User: The target is a TRASH domain-containing protein from Sulfolobales.

Target sequence: MIEKYVCIVCGRMFPQGQGVKITIKGTDYYFHSKACAYKFLREVVLSADPDCISGVAKDVRRKYDDILEKKREASKKVI

Starting nanobody, numbered sequentially along the chain: QVQLQESGGGLVQAGGSLRLSCAASGNIDSFSIMGWYRQAPGKERELVAGILSNGVINYADSVKGRFTISRDNAKNTVYLQMNSLKPEDTAVYYCAVAPVDRDTGVVRPEYWGQGTQVTVSS

Structure prediction before any mutation:
Amino acid sequence: MIEKYVCIVCGRMFPQGQGVKITIKGTDYYFHSKACAYKFLREVVLSADPDCISGVAKDVRRKYDDILEKKREASKKVI
Amino acid sequence: QVQLQESGGGLVQAGGSLRLSCAASGNIDSFSIMGWYRQAPGKERELVAGILSNGVINYADSVKGRFTISRDNAKNTVYLQMNSLKPEDTAVYYCAVAPVDRDTGVVRPEYWGQGTQVTVSS
């Protein structure tokens, strides 16, 4: 079986069904591991427009505030 | 459109060494994998070693420390130095070349050589 992907971060070869795929606007990027995928995403974030990224980060922060609030309310029901 | 010619196979005693060569002709993408696969009777073809045109190397665990792959991009030739050979290394060894999409990492369909027999006797 021929390896189907080369990790764009570290160059390690890996077969279909392994590794990590990240899709950005219809383009698929392939990584052999989560660590390589994280490194790529970190560099994408640091290279993008800071005002745009700051706004997205605030939105994601609020999403997690809501998730944590729902978890806290569910714990009160159990008691 | 790519032709591959392997050489260097043969019969060798356990503990011995062989050097395989594979010359590629035709139109080869500047970003590509060249490498070696092997197939023993009744087994699936498995990766032995691959080398990307930028020098990144991948080895199968079973050959690490014993085999060394190298590549001459100017000659489009890949070499496999096989040391400390064992009977389980007996197989047909195939050269392969595959283009790689630089942006995505997707490996395109590979070209194969005809294979060269390596036999390691005890």
């Amino acid at each position: 079986m021929i390896e189907k992907y080369v990790c764009i971060v570290c160059g390690r070869m890996f077969p279909q069904g392994q590794g990590v795929k990240i899709t950005i606007k219809g383009t698929d990027y392939y990584f052999h591991s989560k660590a390589c995928a994280y490194k790529f995403l970190r560099e994408v974030v640091l290279s993008a427009d800071p005002d745009c990224i700051s706004g997205v980060a605030k939105d994601v922060r609020r999403k997690y505030d809501d998730i944590l609030e729902k978890k806290r309310e569910a714990s009160k029901k159990v008691i | 459109q790519v032709q591959l010619q392997e050489s260097g196979g043969g019969l060798v005693q356990a503990g011995g060494s062989l050097r395989l060569s594979c010359a590629a002709s035709g139109n080869i993408d500047s970003f590509s994998i060249m490498g070696w696969y092997r197939q023993a009777p009744g087994k699936e073809r498995e990766l032995v070693a691959g080398i990307l045109s930028n020098g990144v190397i991948n080895y199968a665990d079973s050959v690490k420390g014993r085999f060394t792959i190298s590549r001459d991009n100017a000659k489009n030739t890949v070499y496999l130095q096989m040391n400390s050979l064992k009977p389980e290394d007996t197989a047909v060894y195939y050269c392969a070349v595959a283009p790689v999409d630089r942006d995505t990492g997707v490996v395109r369909p590979e070209y194969w050589g005809q294979g060269t027999q390596v036999t390691v006797s005890s």

Advisor: All structures and binding effects here are computed predictions that only experiments could confirm.

User: What does the binder mutation Gly50Met in CDR2 do in the first trial?

Advisor: Predicted affinity falls, so the starting design remains the baseline. Gly50 only grazes the target's Met13, and with methionine there the complex cannot be modelled reliably. A long side chain may have no room so near the target.

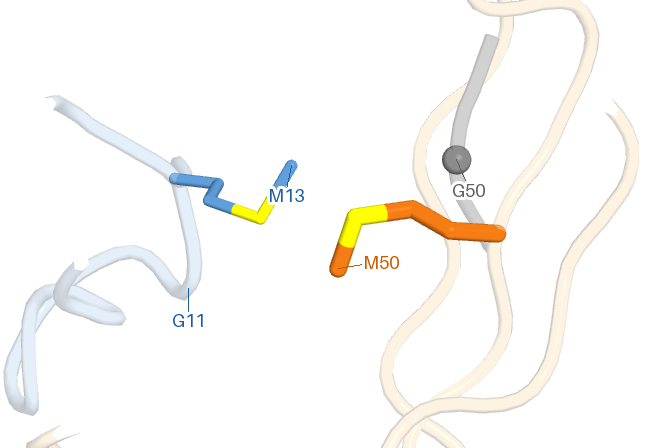
Gly50Met beside Gly11 and Met13, with the old side chain in gray, the new one in orange and target residues in blue. Only one of the repeated predictions is pictured each time, with dashes for its possible hydrogen bonds; a bond that most other predictions lack is treated as absent in the text.

User: What about Asn58Ala, also in CDR2?

Advisor: The modelled interaction gets weaker. Asn58 hydrogen-bonds to the backbone of the target's Gly11 and Met13 and rests against Met13. Alanine has no side-chain amide to make those bonds, which may be why the variant finds no dependable binding position. Asparagine stays.

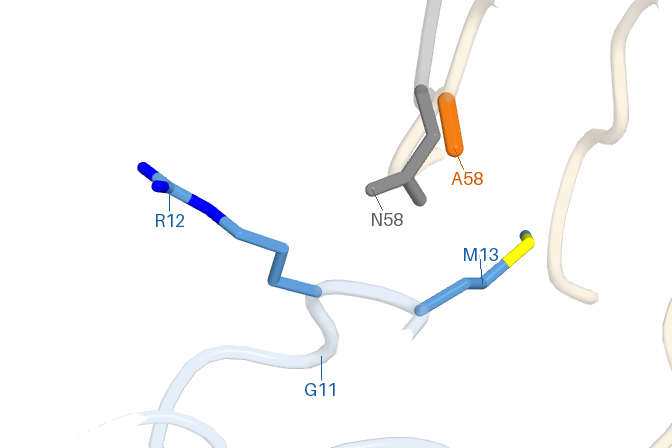
Asn58Ala with the target's Gly11, Arg12 and Met13.

User: How does Gly105Arg in CDR3 fare?

Advisor: Computed binding goes down, and the mutation is dropped. Gly105 forms a backbone hydrogen bond with Val6, in a target strand, whereas the arginine variant's placement is uncertain. Glycine's small size and flexibility probably help the two backbones meet.

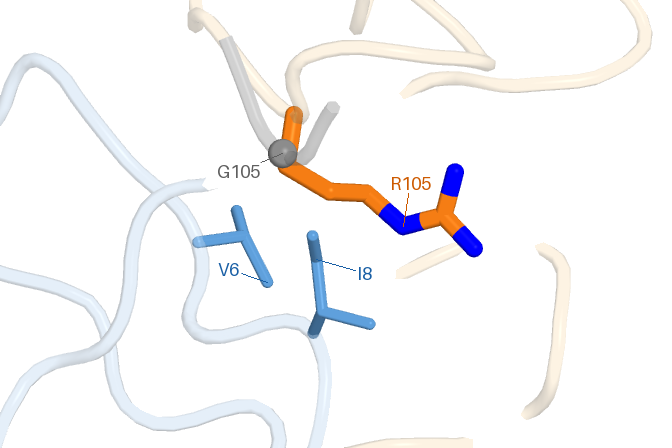
Gly105Arg with the target's Val6 and Ile8.

User: And Asp103Arg, in the same loop?

Advisor: It is inferior by the score, so the baseline holds. Asp103 lightly brushes the target's Ile8 and Tyr29, and reversing its charge leaves no trustworthy model of the complex. A long, positive side chain may suit these hydrophobic neighbors poorly, though such faint contacts say little.

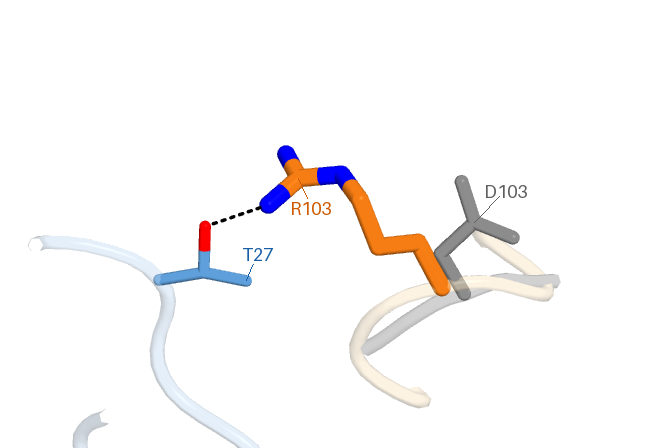
Asp103Arg near the target's Thr27.

User: What happens with Glu110Phe, further along CDR3?

Advisor: Predicted affinity rises, and this becomes the baseline. Glu110 has no consistent contact with the target, but phenylalanine lies against the target's Ile2, plausibly shielding that hydrophobic side chain from water. Contacts also appear elsewhere: the binder's Tyr37 hydrogen-bonds to the backbone of the target's Glu3, while the binder's Leu47 and Leu52 meet the target's Met13 and Val6, respectively.

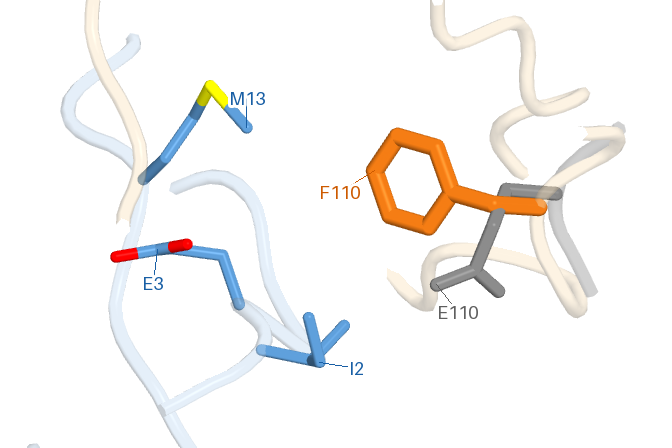
Glu110Phe with the target's Ile2, Glu3 and Met13.

User: With Phe110 in place, what does Leu52Pro do in CDR2?

Advisor: The mutation is computed to be unfavorable and is not kept. Leu52 sits against the target's Val6, while proline loses that contact and only skims the target's Gly11. Its short ring probably cannot reach as far as leucine, and it may also constrain the loop.

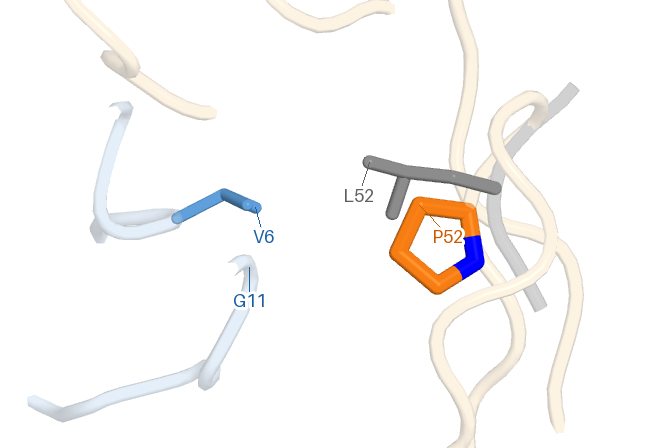
Leu52Pro with the target's Val6 and Gly11.

User: How does Thr104Phe in CDR3 compare with the baseline?

Advisor: Computed binding drops sharply, so threonine stays. Thr104 leans on the target's Asp28 and shares a backbone hydrogen bond with the target's Tyr30. With phenylalanine, no convincing complex emerges. A large nonpolar ring may be a poor match for a site beside an acidic residue.

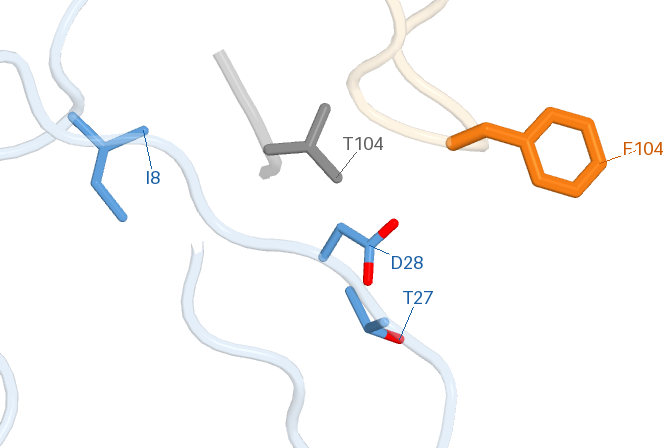
Thr104Phe, laid onto the earlier design's pose, with the target's Ile8, Thr27 and Asp28.

User: What comes of Leu52Phe?

Advisor: The modelled interaction gets much weaker, and Leu52 is retained. Where leucine nestles against the target's Val6, phenylalanine leaves the binder's position in doubt. Taken with the proline result, this suggests that shape matters here as well as hydrophobicity, with a rigid aromatic ring perhaps too bulky.

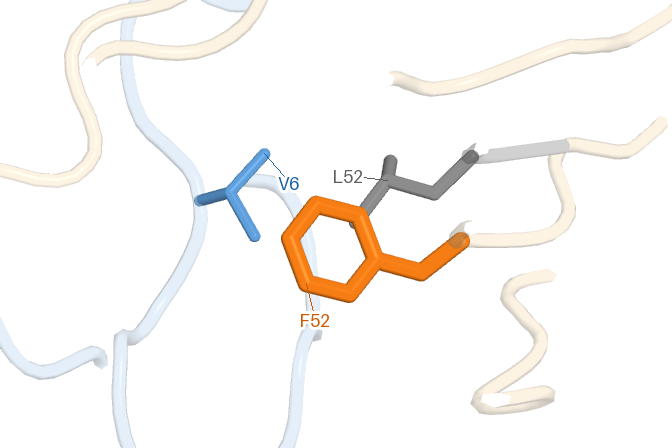
Leu52Phe with the target's Val6.

User: And Gly105Thr?

Advisor: Predicted affinity falls steeply, leaving the baseline unchanged. Glycine's backbone bond to the target's Val6 gives way to an arrangement too uncertain to interpret. Threonine is much smaller than arginine, yet both do worse than glycine, so this position may tolerate little or no side chain.

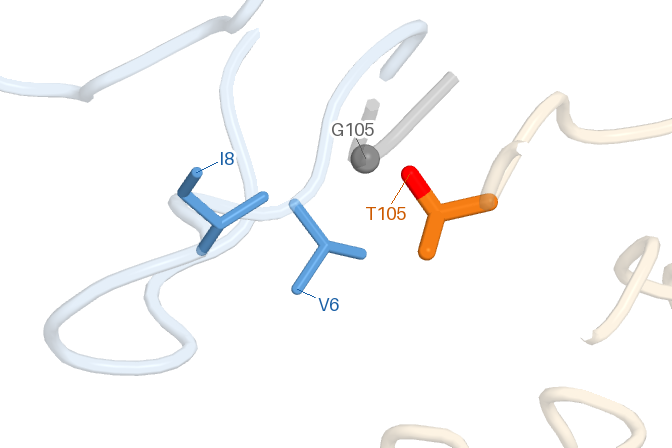
Gly105Thr, laid onto the earlier design's pose, with the target's Val6 and Ile8.

User: What is the result for Thr104Met?

Advisor: It is far inferior by the score and is set aside. Threonine's contacts with the target's Asp28 and Tyr30 have no reliable counterpart in the variant. Methionine is more flexible than phenylalanine but also large and nonpolar, so size, lost polarity or both could be responsible.

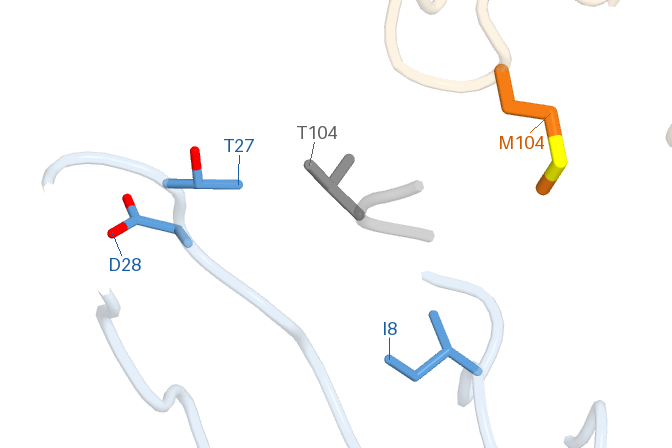
Thr104Met, laid onto the earlier design's pose, with the target's Ile8, Thr27 and Asp28.

User: What does Val107Pro do in CDR3?

Advisor: Computed binding goes down a long way, and valine stays. Val107 makes a backbone hydrogen bond with the target's Lys4 and lies against both Lys4 and Tyr5. Proline lacks a backbone amide hydrogen and fits strands poorly, so disrupted pairing could explain why the variant cannot be placed with confidence.

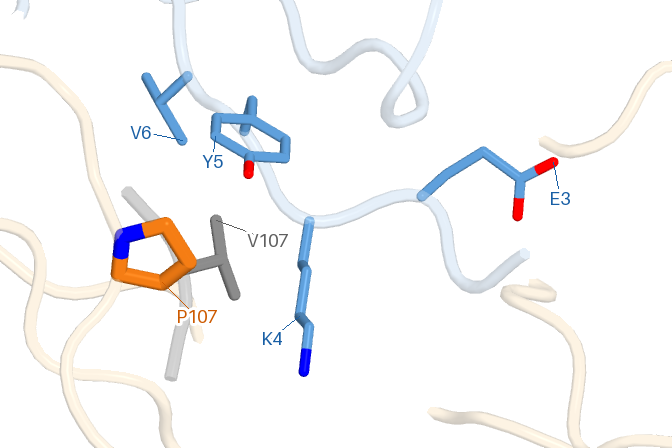
Val107Pro with the target's Glu3, Lys4, Tyr5 and Val6.

User: How about Thr104Asn?

Advisor: Predicted affinity is about the same, so the baseline keeps threonine. Asparagine preserves the backbone bond with the target's Tyr30 but loses the contact with the target's Asp28. Elsewhere, the binder's framework residue Glu44 gains a hydrogen bond to the backbone of the target's Met1. Being small and polar may be what lets asparagine stand in for threonine.

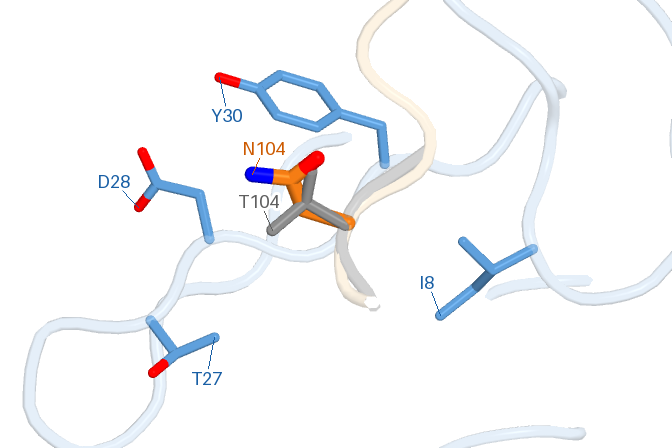
Thr104Asn with the target's Ile8, Thr27, Asp28 and Tyr30.

User: What does Val107His give?

Advisor: This mutation is computed to be strongly unfavorable and is discarded. Valine fits along the target's Lys4 and Tyr5, but the histidine variant has no well-defined binding mode. Unlike proline, histidine keeps its backbone amide hydrogen, so valine's compact, strand-favoring side chain probably matters too.

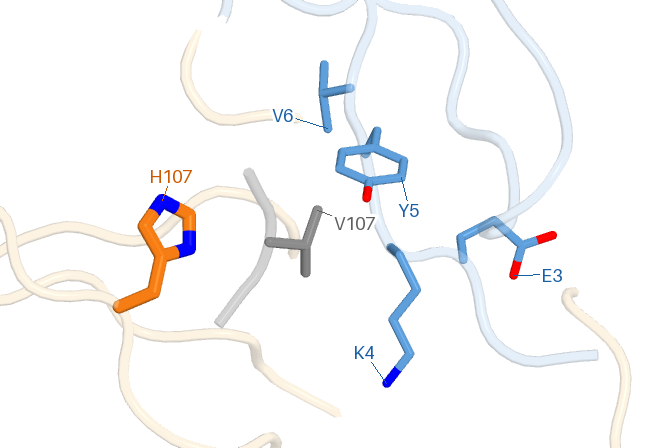
Val107His, laid onto the earlier design's pose, with the target's Glu3, Lys4, Tyr5 and Val6.

User: What about Arg102His, also in CDR3?

Advisor: The modelled interaction gets stronger, and His102 joins Phe110 in the baseline. Arginine and histidine both make only glancing contact with the target's Ile8, so the contacts do not explain the gain.

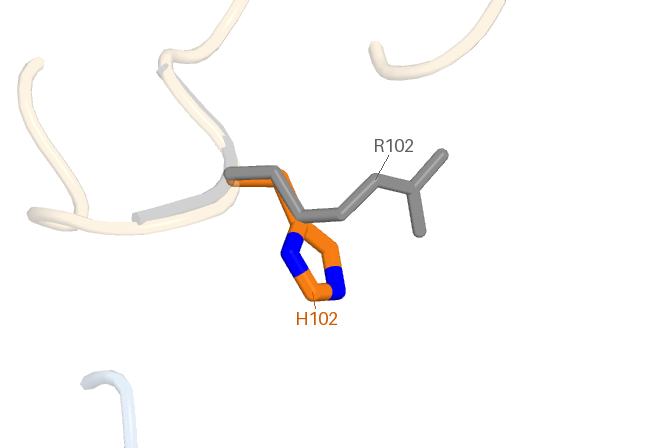
Arg102His, with no target residue close enough to be drawn.

User: On that baseline, how does Thr104Val do?

Advisor: Predicted affinity falls a great deal, so Thr104 remains. Threonine meets the target's Asp28 and Tyr30, whereas valine yields no credible arrangement of the two proteins. Valine has nearly the same shape, with a methyl in place of the hydroxyl, so bulk alone is an unlikely explanation. Since asparagine is tolerated and phenylalanine, methionine and valine are not, polarity appears to be important here.

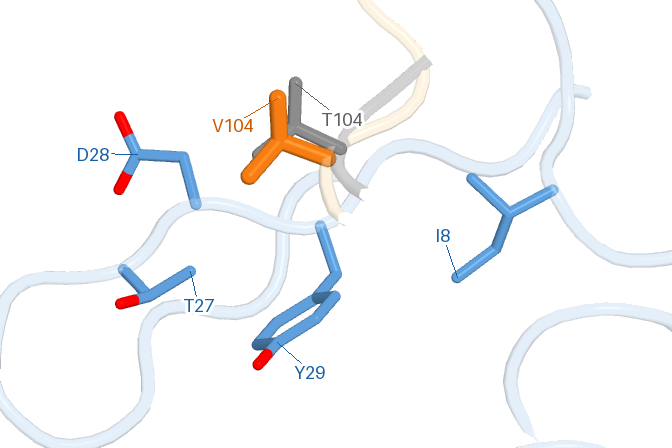
Thr104Val with the target's Ile8, Thr27, Asp28 and Tyr29.

User: And what does Asp103Leu do?

Advisor: Computed binding goes up, and the mutation enters the baseline. Aspartate only brushes the target's Ile8 and Tyr29, while leucine settles against Tyr29. A nonpolar side chain plausibly suits that aromatic residue better than a charged one, which also fits the earlier result with arginine.

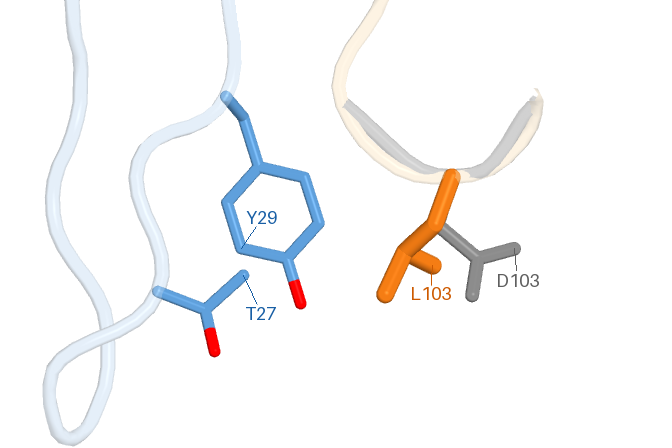
Asp103Leu with the target's Thr27 and Tyr29.

User: Which design is best overall?

Advisor: The one carrying Arg102His + Asp103Leu + Glu110Phe, all in CDR3. It is far superior to the start by the score, although its interface is predicted with only moderate confidence.

Final sequence: QVQLQESGGGLVQAGGSLRLSCAASGNIDSFSIMGWYRQAPGKERELVAGILSNGVINYADSVKGRFTISRDNAKNTVYLQMNSLKPEDTAVYYCAVAPVDHLTGVVRPFYWGQGTQVTVSS

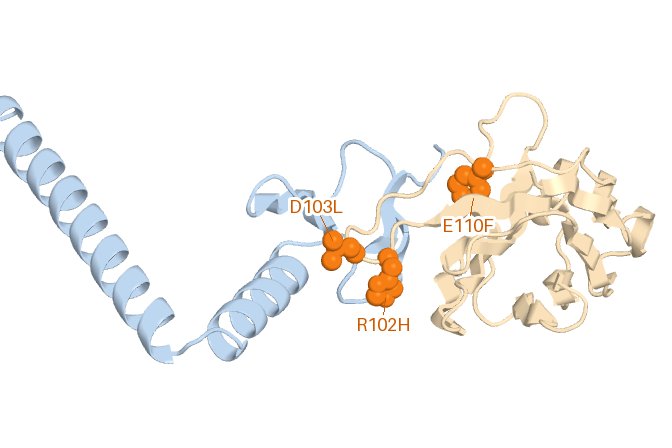
The whole final complex, with the target in pale blue, the binder in pale orange and the side chains that differ from the start as orange spheres.

User: What does this target want from a binder?

Advisor: The predictions favor a CDR3 that pairs its backbone with the target's strands, through the binder's Thr104, Gly105 and Val107 bonding to the target's Tyr30, Val6 and Lys4, respectively. That stretch does best with a small polar residue at 104, glycine at 105 and compact valine at 107. Within it, the binder's Val106 rests on the target's Tyr5 and Tyr30, though no trial tests it.

Hydrophobic contacts around this pairing are also favored. The binder's Leu103 meets the target's Tyr29, and the binder's Phe110 joins its framework residues Tyr37, Arg45 and Trp112 around the target's Ile2. In CDR2, the predictions prefer glycine at 50, leucine at 52 against the target's Val6, and asparagine at 58 to bond with the backbone of the target's Gly11 and Met13. Histidine is preferred to arginine at binder position 102, for reasons that remain unclear.

On the binder, the predictions argue against added bulk at 50 or 105, proline or an aromatic ring at 52 or 107, loss of the amide at 58, charge at 103 and nonpolar side chains at 104.